Designing a minibinder against an archaeal 3,4-dihydroxy-2-butanone 4-phosphate synthase

A valine on a loop between two helices, with a glutamate as its neighbor, is the landmark of this site on the riboflavin pathway enzyme 3,4-dihydroxy-2-butanone 4-phosphate synthase. The flanking helices offer leucines and alanines amid many charged residues. The binder is a helical protein of 79 residues. All structures and effects described here come from prediction, not experiment.

Target sequence: MEDEVQAAVDAFKNGKPVCLFDSEKREGETDLLFPGQCAEPKTMRQLRLDCGGLLFLAIGHDVGERFSLPFLQDLHTHPALVNQHNVLNHLVTNDLRYDARSAFTLSLNHRKTYTGITDHDRALTTRRFAELTEELIQAEVSGEAAQVALGKEFRTPGHIPVCRETEGGLSRRQGHTELAVGLARLAGMTPVVIGAEMLQPDGDNALSVSDARAWAKERNIPFLEGAQLIDALGI

Starting binder: NDLAEVEEMFAEIIVMPPKDEEKRKEARKEAVELMKEFKKKLRENKEKGGGEDSEEKAKKLRRELISKFRDLKRAIKAQ

Co-folded model of the target and the binder:
Amino acid sequence: MEDEVQAAVDAFKNGKPVCLFDSEKREGETDLLFPGQCAEPKTMRQLRLDCGGLLFLAIGHDVGERFSLPFLQDLHTHPALVNQHNVLNHLVTNDLRYDARSAFTLSLNHRKTYTGITDHDRALTTRRFAELTEELIQAEVSGEAAQVALGKEFRTPGHIPVCRETEGGLSRRQGHTELAVGLARLAGMTPVVIGAEMLQPDGDNALSVSDARAWAKERNIPFLEGAQLIDALGI
Amino acid sequence: NDLAEVEEMFAEIIVMPPKDEEKRKEARKEAVELMKEFKKKLRENKEKGGGEDSEEKAKKLRRELISKFRDLKRAIKAQ
Repeated sequence: MEDEVQAAVDAFKNGKPVCLFDSEKREGETDLLFPGQCAEPKTMRQLRLDCGGLLFLAIGHDVGERFSLPFLQDLHTHPALVNQHNVLNHLVTNDLRYDARSAFTLSLNHRKTYTGITDHDRALTTRRFAELTEELIQAEVSGEAAQVALGKEFRTPGHIPVCRETEGGLSRRQGHTELAVGLARLAGMTPVVIGAEMLQPDGDNALSVSDARAWAKERNIPFLEGAQLIDALGI
Repeated sequence: NDLAEVEEMFAEIIVMPPKDEEKRKEARKEAVELMKEFKKKLRENKEKGGGEDSEEKAKKLRRELISKFRDLKRAIKAQ
């Protein structure tokens, strides 16, 4: 395994962040990623202060299956909903630059959150979702029992957007969701990852890959490109 | 079935609200280990063959797990 990839895996296993740049051929954006099971209020604070992008919880395709979490695009195109809310016909997502579909599924809050938006509340939602997922995986519990457990602790909509890995993962799509889940799998961690896009602190656009690399180097945070991760997974 | 009740009890234990977070983590870990061992023994029982003896052993394993889950729920509520 490449030294940079090994350093990223070791950091991630210990609850430390990793910077992950997708590709110049895609969005050309860098995410800061943490394992969801290690999320704390300081995790959310760093994502809020150092990134500023959309906070997202990336989950494995099979995690979505376990909980029956639909892709929002599938839900929004269901005939029963479209018949009652014709605006859904006009808002259809059909013009994405890099992908056939959106990765978004239902957003979540833990039921014990106060407002759901604070660093404390988002850490609670993130960590408990990751812990519940791992507990159910280890117990080999899915289907109705898993869905009921999710509903007892969580509600939708919430303040954490959730993105679901496409079926087939990185073999089918090399987006931010698939890369984040791929990192967790390479590290032997629960496929539940919290992250945010890194934006310019003094500008209106994404942080450049060179500035993101410099930022990471200064803080001893591992920096990966998507291609390095894909190569390490043997895809 | 045989799995639905134990999986429901497992889910109940996992999601029970804690007053003491560290003791709650311990209870969750215990519930996970009990379920893993139950499913391991259940698979081993099925690999040795079917029949009435195999079904009775499966029922005994299930009853023992339900009893342990009841004890664990009581311990959590006593916190």

Target residues discussed here are all numbered above 100, and binder residues below 80. The binder's first helix sets Glu7 and Phe10 against the target's loop valine, Val141, while its second runs past the target from Arg128 to Glu140. Each round is compared with the parent, the best design up to that point.

Round 1. Methionine goes in place of Phe10, glutamine in place of Pro17 and leucine in place of Arg28. Computed binding goes down sharply. In the parent, Phe10 rests on the target's Leu136, Ala139 and Val141, Arg28 lies along Arg128 and Glu135, and Pro17 only grazes Lys112. The variant has no reliable docked structure, and the loss cannot be assigned to one substitution.

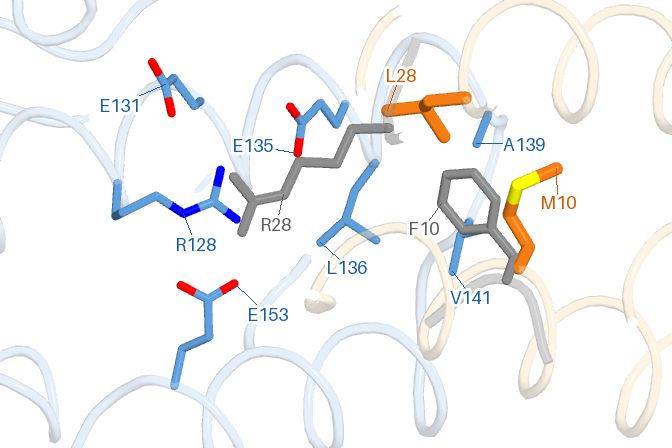
Methionine at 10 and leucine at 28 near the target's Arg128, Glu135, Leu136 and Val141, with old side chains gray, new ones orange and target residues blue. Throughout, dashed lines are the polar contacts of just the one model drawn; some don't hold up in repeat predictions, and the text doesn't count them.

Round 2. With isoleucine in place of Met35, computed binding is essentially unchanged, and the parent stays. Both side chains of this second-helix position touch the target's Ala139, although the binder's Lys39 stops packing against Glu140. A medium-sized aliphatic group seems sufficient here, branched or not.

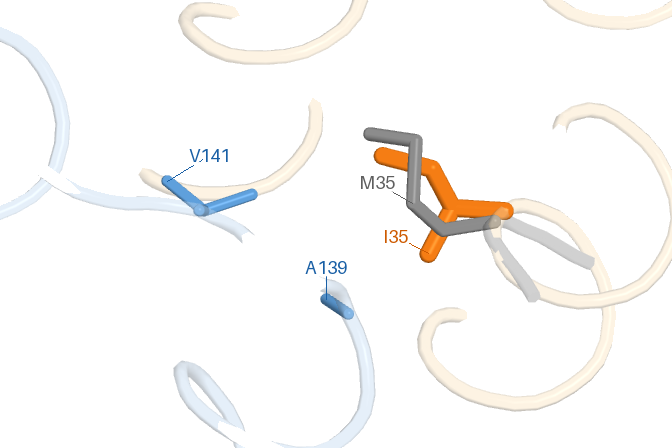
Isoleucine in place of Met35, with the target's Ala139 and Val141.

Round 3. Histidine in place of Glu8, tyrosine in place of Phe10 and alanine in place of Lys39 are strongly disfavored by the calculation. Glu8 only brushes the target's Ala145, but Lys39 hydrogen-bonds to the backbone of Ala139 and Glu140, which an alanine side chain cannot do. That loss or the added hydroxyl at position 10 could matter, but the model cannot place this variant with confidence.

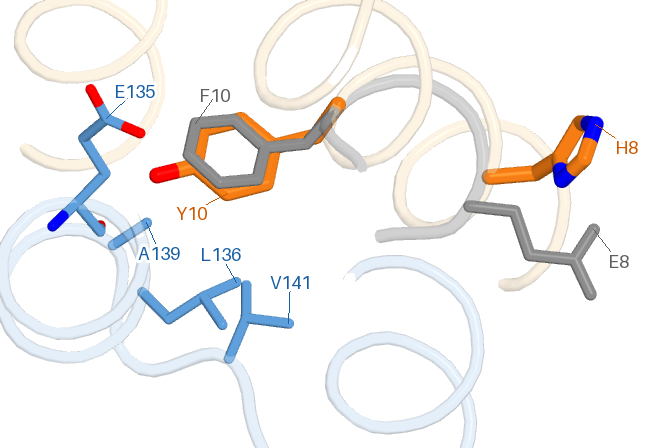
Tyrosine at 10 and histidine at 8, laid onto the parent's pose, with the target's Glu135, Leu136, Ala139 and Val141.

Round 4. This variant has glutamine in place of Glu8, alanine in place of Ile14 and methionine in place of Lys36. Computed binding goes down by a large margin. Position 8 still skims the target's Ala145, and position 36 still meets Gln138. Residue 14 trades packing on Glu135 for a backbone hydrogen bond to Arg128. The binder even gains contacts, including a salt bridge from Arg28 to Glu135, so contacts alone do not explain the drop.

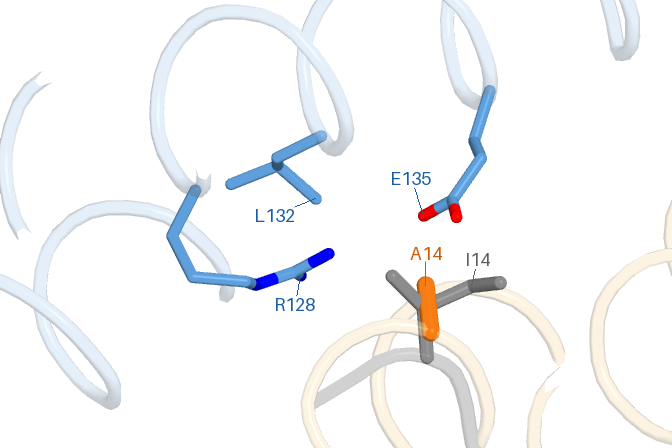
Alanine in place of Ile14, with the target's Arg128, Leu132 and Glu135.

Round 5. Serine in place of Glu7, proline in place of Glu8 and methionine in place of Arg28 send computed binding far down. No dependable complex is predicted. The substitutions shorten the side chain touching the target's Val141 and remove the positive charge beside Glu135. Proline also lacks the amide hydrogen needed within a helix, so several causes are plausible.

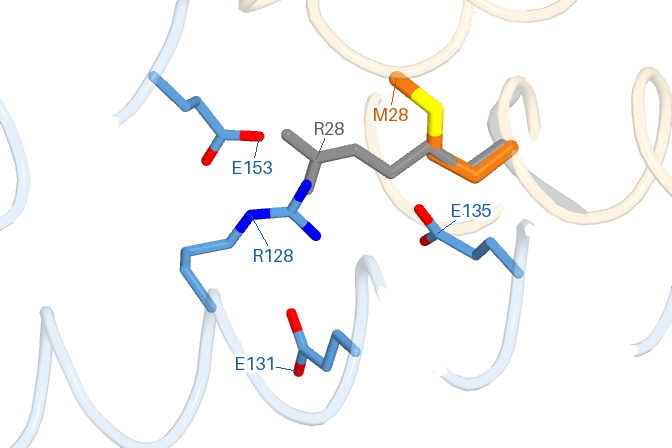
Methionine in place of Arg28, with the target's Arg128, Glu131, Glu135 and Glu153.

Round 6. Methionine goes in place of Glu8, and computed binding goes up. Where the glutamate hardly reaches the target's Ala145, methionine lies across Glu144, Ala145 and Val148, and the binder's Ala11 now meets Ala145 too. The likely reason is that a flexible nonpolar chain covers the alanine and valine without bringing a negative charge near Glu144. This variant becomes the parent.

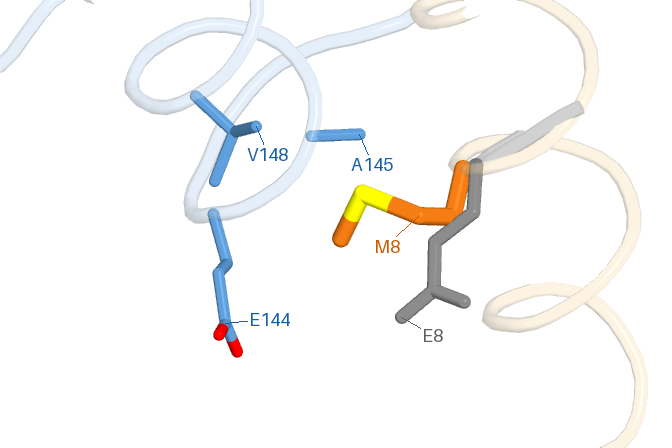
Methionine in place of Glu8, with the target's Glu144, Ala145 and Val148.

Round 7. Alanine in place of Asp71 leaves computed binding about level. Position 71 is on the binder's third helix and has no consistent contact with the target in either form, which probably explains the indifference. The substitution is not kept.

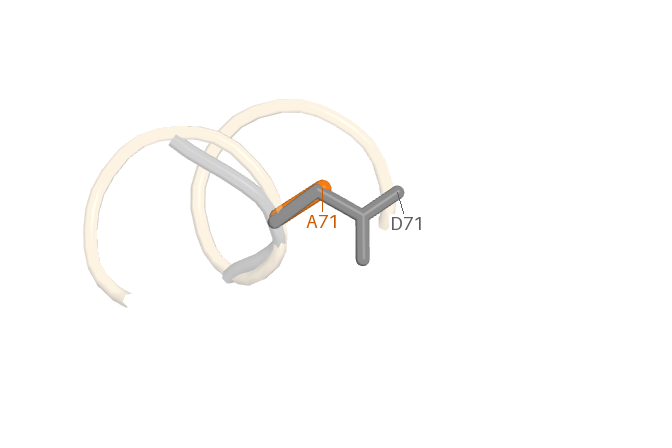
Alanine in place of Asp71, with no target residue close enough to be drawn.

Round 8. Leucine goes in place of both Glu7 and Met8, and alanine in place of Phe10. The calculation strongly disfavors the set and finds no convincing placement for the binder. Alanine is too short to reproduce the ring's coverage of the target's Leu136, Ala139 and Val141. Since all three positions change together, we cannot tell whether either leucine would be tolerated.

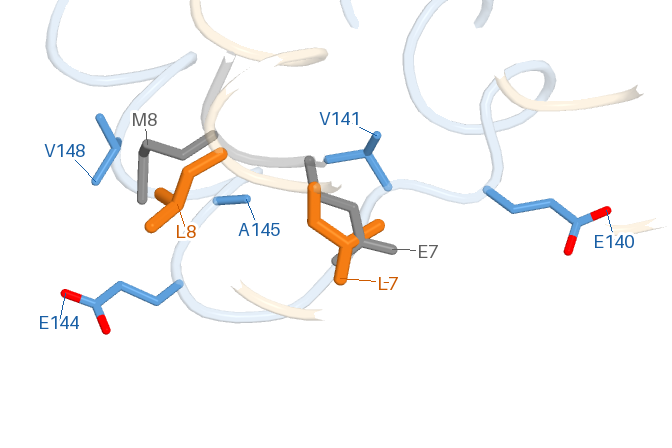
Leucines at 7 and 8, with the target's Glu140, Val141, Glu144, Ala145 and Val148.

Round 9. With glutamate in place of Phe10, computed binding goes down steeply. This substitution alone is enough to leave the model without a trustworthy complex. The target's Leu136, Ala139 and Val141 form a nonpolar patch, and a carboxylate there would presumably give up water with no compensating partner, while also approaching Glu135.

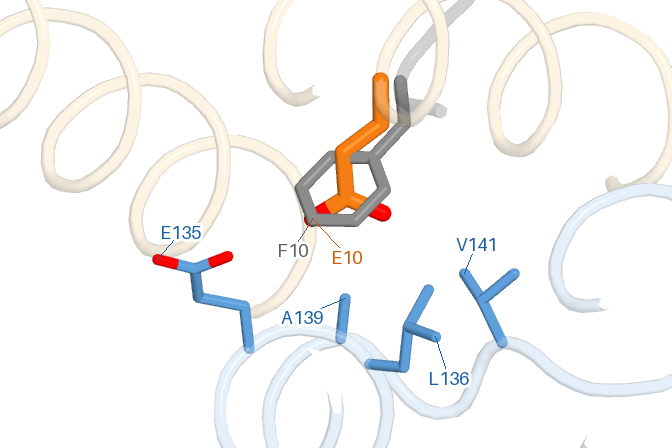
Glutamate in place of Phe10, laid onto the parent's pose, with the target's Glu135, Leu136, Ala139 and Val141.

Round 10. Glutamate in place of Lys36 is disfavored by the calculation. Both residues lie against the target's Gln138 from the second helix, so packing does not account for the difference. Charge may, since Gln138 sits between the acidic Glu135 and Glu140. The lysine is retained.

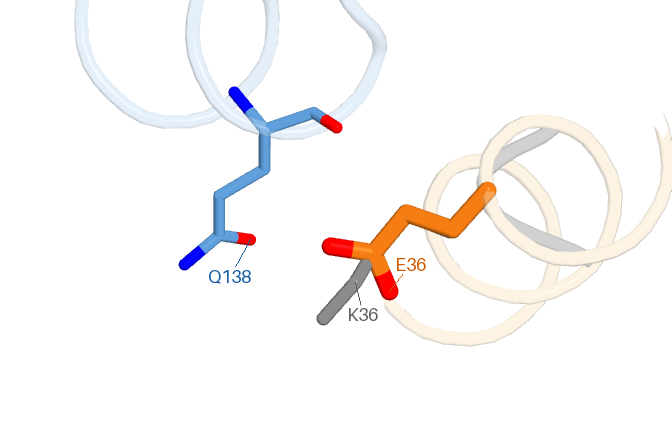
Glutamate in place of Lys36, with the target's Gln138.

Round 11. Alanine goes in place of Val15, with no appreciable change in computed binding. Valine, late in the first helix, touches the target's Ala149, Lys152 and Glu153, whereas alanine keeps only Lys152. The binder's Ile14 also leaves Glu135, but Ala11 reaches Ala149 and Arg28 forms a salt bridge with Glu153. These gains may offset the losses. The parent is unchanged.

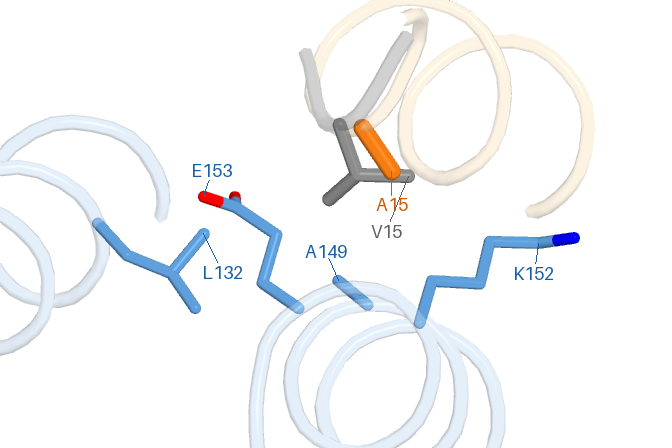
Alanine in place of Val15, with the target's Leu132, Ala149, Lys152 and Glu153.

Round 12. When tryptophan stands in place of Phe10, computed binding goes down. The larger ring keeps the contacts with the target's Leu136, Ala139 and Val141 and adds Glu135. More contact is therefore not necessarily better. Taken with the glutamate result, this suggests a patch that prefers a nonpolar group of about phenylalanine's size.

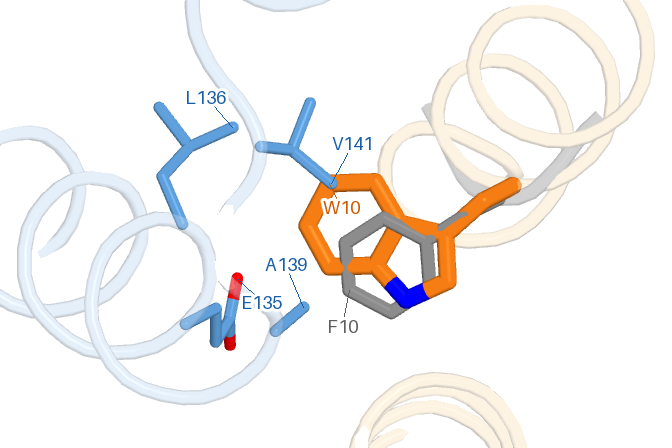
Tryptophan in place of Phe10, with the target's Glu135, Leu136, Ala139 and Val141.

Round 13. Tyrosine in place of Met35 is heavily disfavored by the calculation. The methionine rests on the target's Ala139, but with tyrosine the binder's placement becomes uncertain. Because isoleucine is tolerated here, a reasonable inference is that the space accepts an aliphatic chain but not a rigid ring tipped with a hydroxyl.

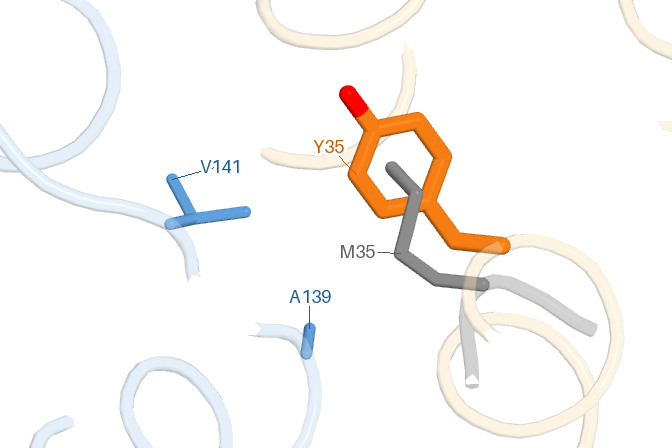
Tyrosine in place of Met35, with the target's Ala139 and Val141.

Round 14. The substitutions are phenylalanine in place of Met35, methionine in place of Lys39 and lysine in place of Arg43. Computed binding goes down a long way, and no reliable complex emerges. A ring again occupies position 35, methionine cannot replace Lys39's hydrogen bonds to the target's backbone, and the arginine that forms a salt bridge with Glu140 is exchanged for a shorter cation. Their separate effects are unresolved.

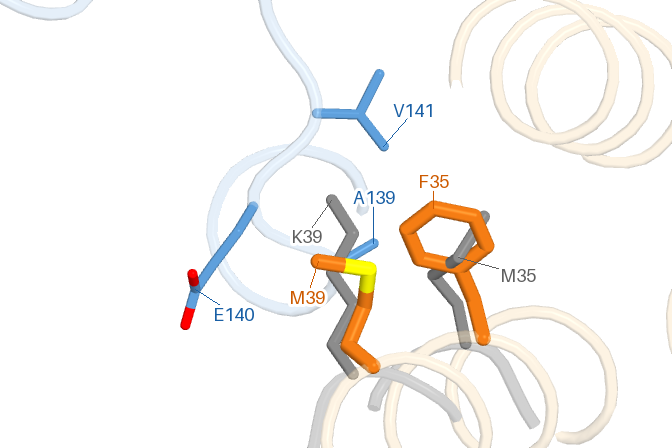
Phenylalanine at 35 and methionine at 39, with the target's Ala139, Glu140 and Val141.

Round 15. Aspartate in place of both Glu7 and Phe10, with threonine in place of Val32, brings computed binding far down. The model gives no credible arrangement of the two proteins. Aspartate at 10 probably suffers as glutamate does on the nonpolar patch, though the contacts of Glu7 with the target's Val141, and of Val32 with Glu135 and Gln138, may also be disturbed.

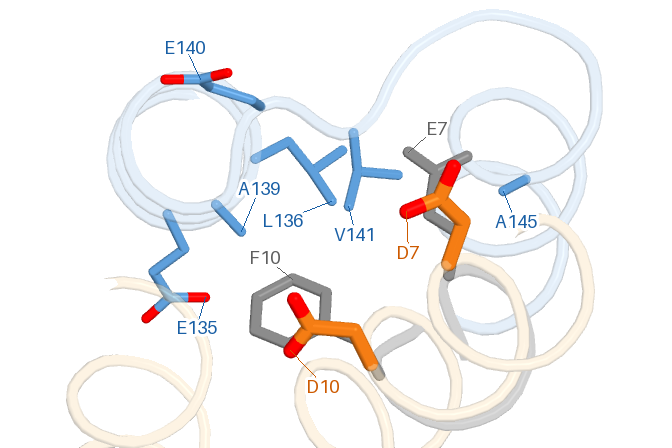
Aspartates at 7 and 10, with the target's Glu135, Leu136, Ala139, Glu140 and Val141.

Round 16. Threonine goes in place of both Leu3 and Val15, and arginine in place of Lys25. The calculation favors this combination, and it becomes the parent. Thr15 keeps valine's contacts with the target's Ala149, Lys152 and Glu153, and its hydroxyl may suit those charged neighbors. The binder's Ile14 exchanges Glu135 for Leu132 and gains a backbone hydrogen bond to Arg128, while Ala11 reaches Ala149. Position 3 stays clear of the target, and Arg25 comes near the like-charged Arg127, which is no obvious advantage. Closer nonpolar packing may explain the gain, but no single substitution can be credited.

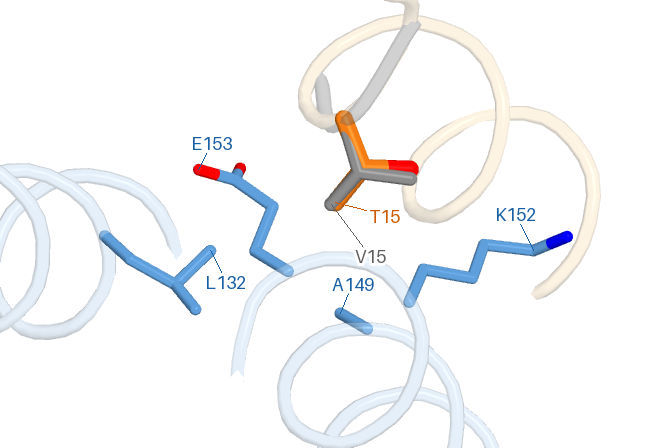
Threonine in place of Val15, with the target's Leu132, Ala149, Lys152 and Glu153.

Round 17. With threonine in place of Glu7, aspartate in place of Met8 and glutamate in place of Arg28, computed binding goes down sharply. No secure placement is found. Aspartate puts an acid back beside the target's Glu144 in place of methionine's nonpolar surface. Glutamate at 28 might suit Arg128, but it would also face Glu135. Either could contribute, as could the shorter side chain at 7.

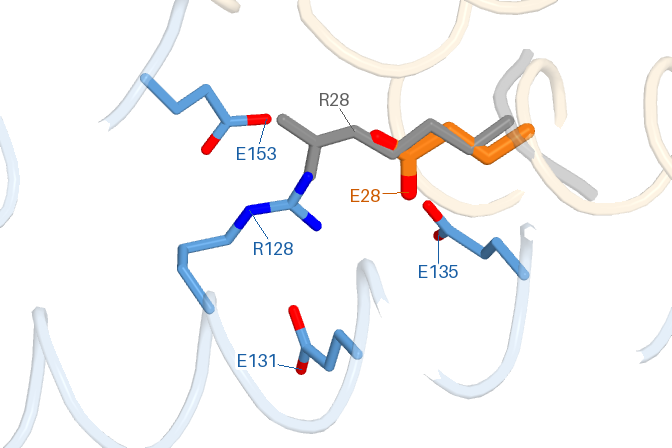
Glutamate in place of Arg28, with the target's Arg128, Glu131, Glu135 and Glu153.

Round 18. Tyrosine in place of Phe10, aspartate in place of Arg28 and isoleucine in place of Met35 are strongly disfavored by the calculation. Tyr10 covers the nonpolar patch and hydrogen-bonds to the backbone of the target's Glu135, and Ile35 still touches Ala139. Asp28, however, loses arginine's packing and sits near the like-charged Glu135. The binder's Ala11 leaves Ala149, and Val32 loses Glu135 while gaining Ala139. Since isoleucine alone is neutral in an earlier parent, suspicion falls on the other two substitutions.

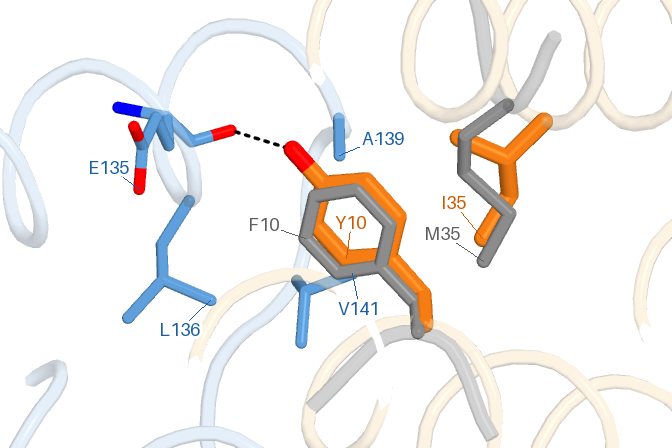
Tyrosine at 10 and isoleucine at 35, with the target's Glu135, Leu136, Ala139 and Val141.

The best design overall is that of round 16, which carries Thr3, Met8, Thr15 and Arg25. Its computed binding exceeds that of the starting binder, and its interface is predicted with confidence.

Final binder: NDTAEVEMMFAEIITMPPKDEEKRREARKEAVELMKEFKKKLRENKEKGGGEDSEEKAKKLRRELISKFRDLKRAIKAQ

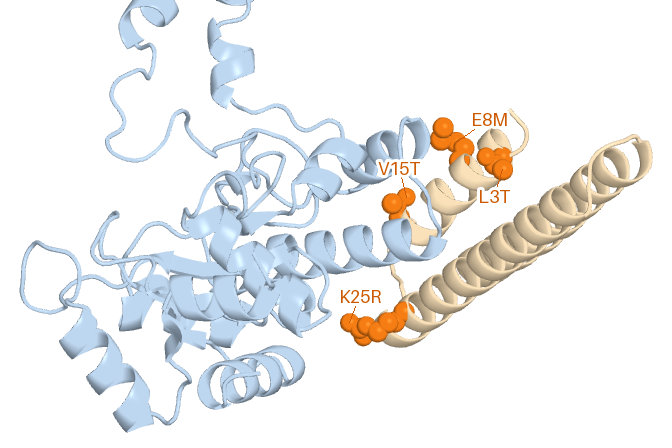
The whole final complex, with the target pale blue, the binder pale orange and side chains that differ from the start as orange spheres.

What the predictions favor on this target is well-fitted nonpolar packing with positive charge along its acidic loop. On the binder's first helix, they favor phenylalanine at 10 over the target's Leu136, Ala139 and Val141, and methionine at 8 across Glu144, Ala145 and Val148. Ala11 and Ile14 extend this surface, and position 15 accepts valine, alanine or threonine.

On the second helix, the predictions favor methionine or isoleucine at 35 against Ala139, and lysine over glutamate at 36 beside Gln138. Lys39 and Arg43 engage the loop backbone and Glu140, and Arg28 lies along Glu135. These three are reasonable to keep, as is Glu7, though none is tested alone. The clearest things to avoid, by calculation, are an acid at 8, 10 or 36, tryptophan at 10 and tyrosine at 35.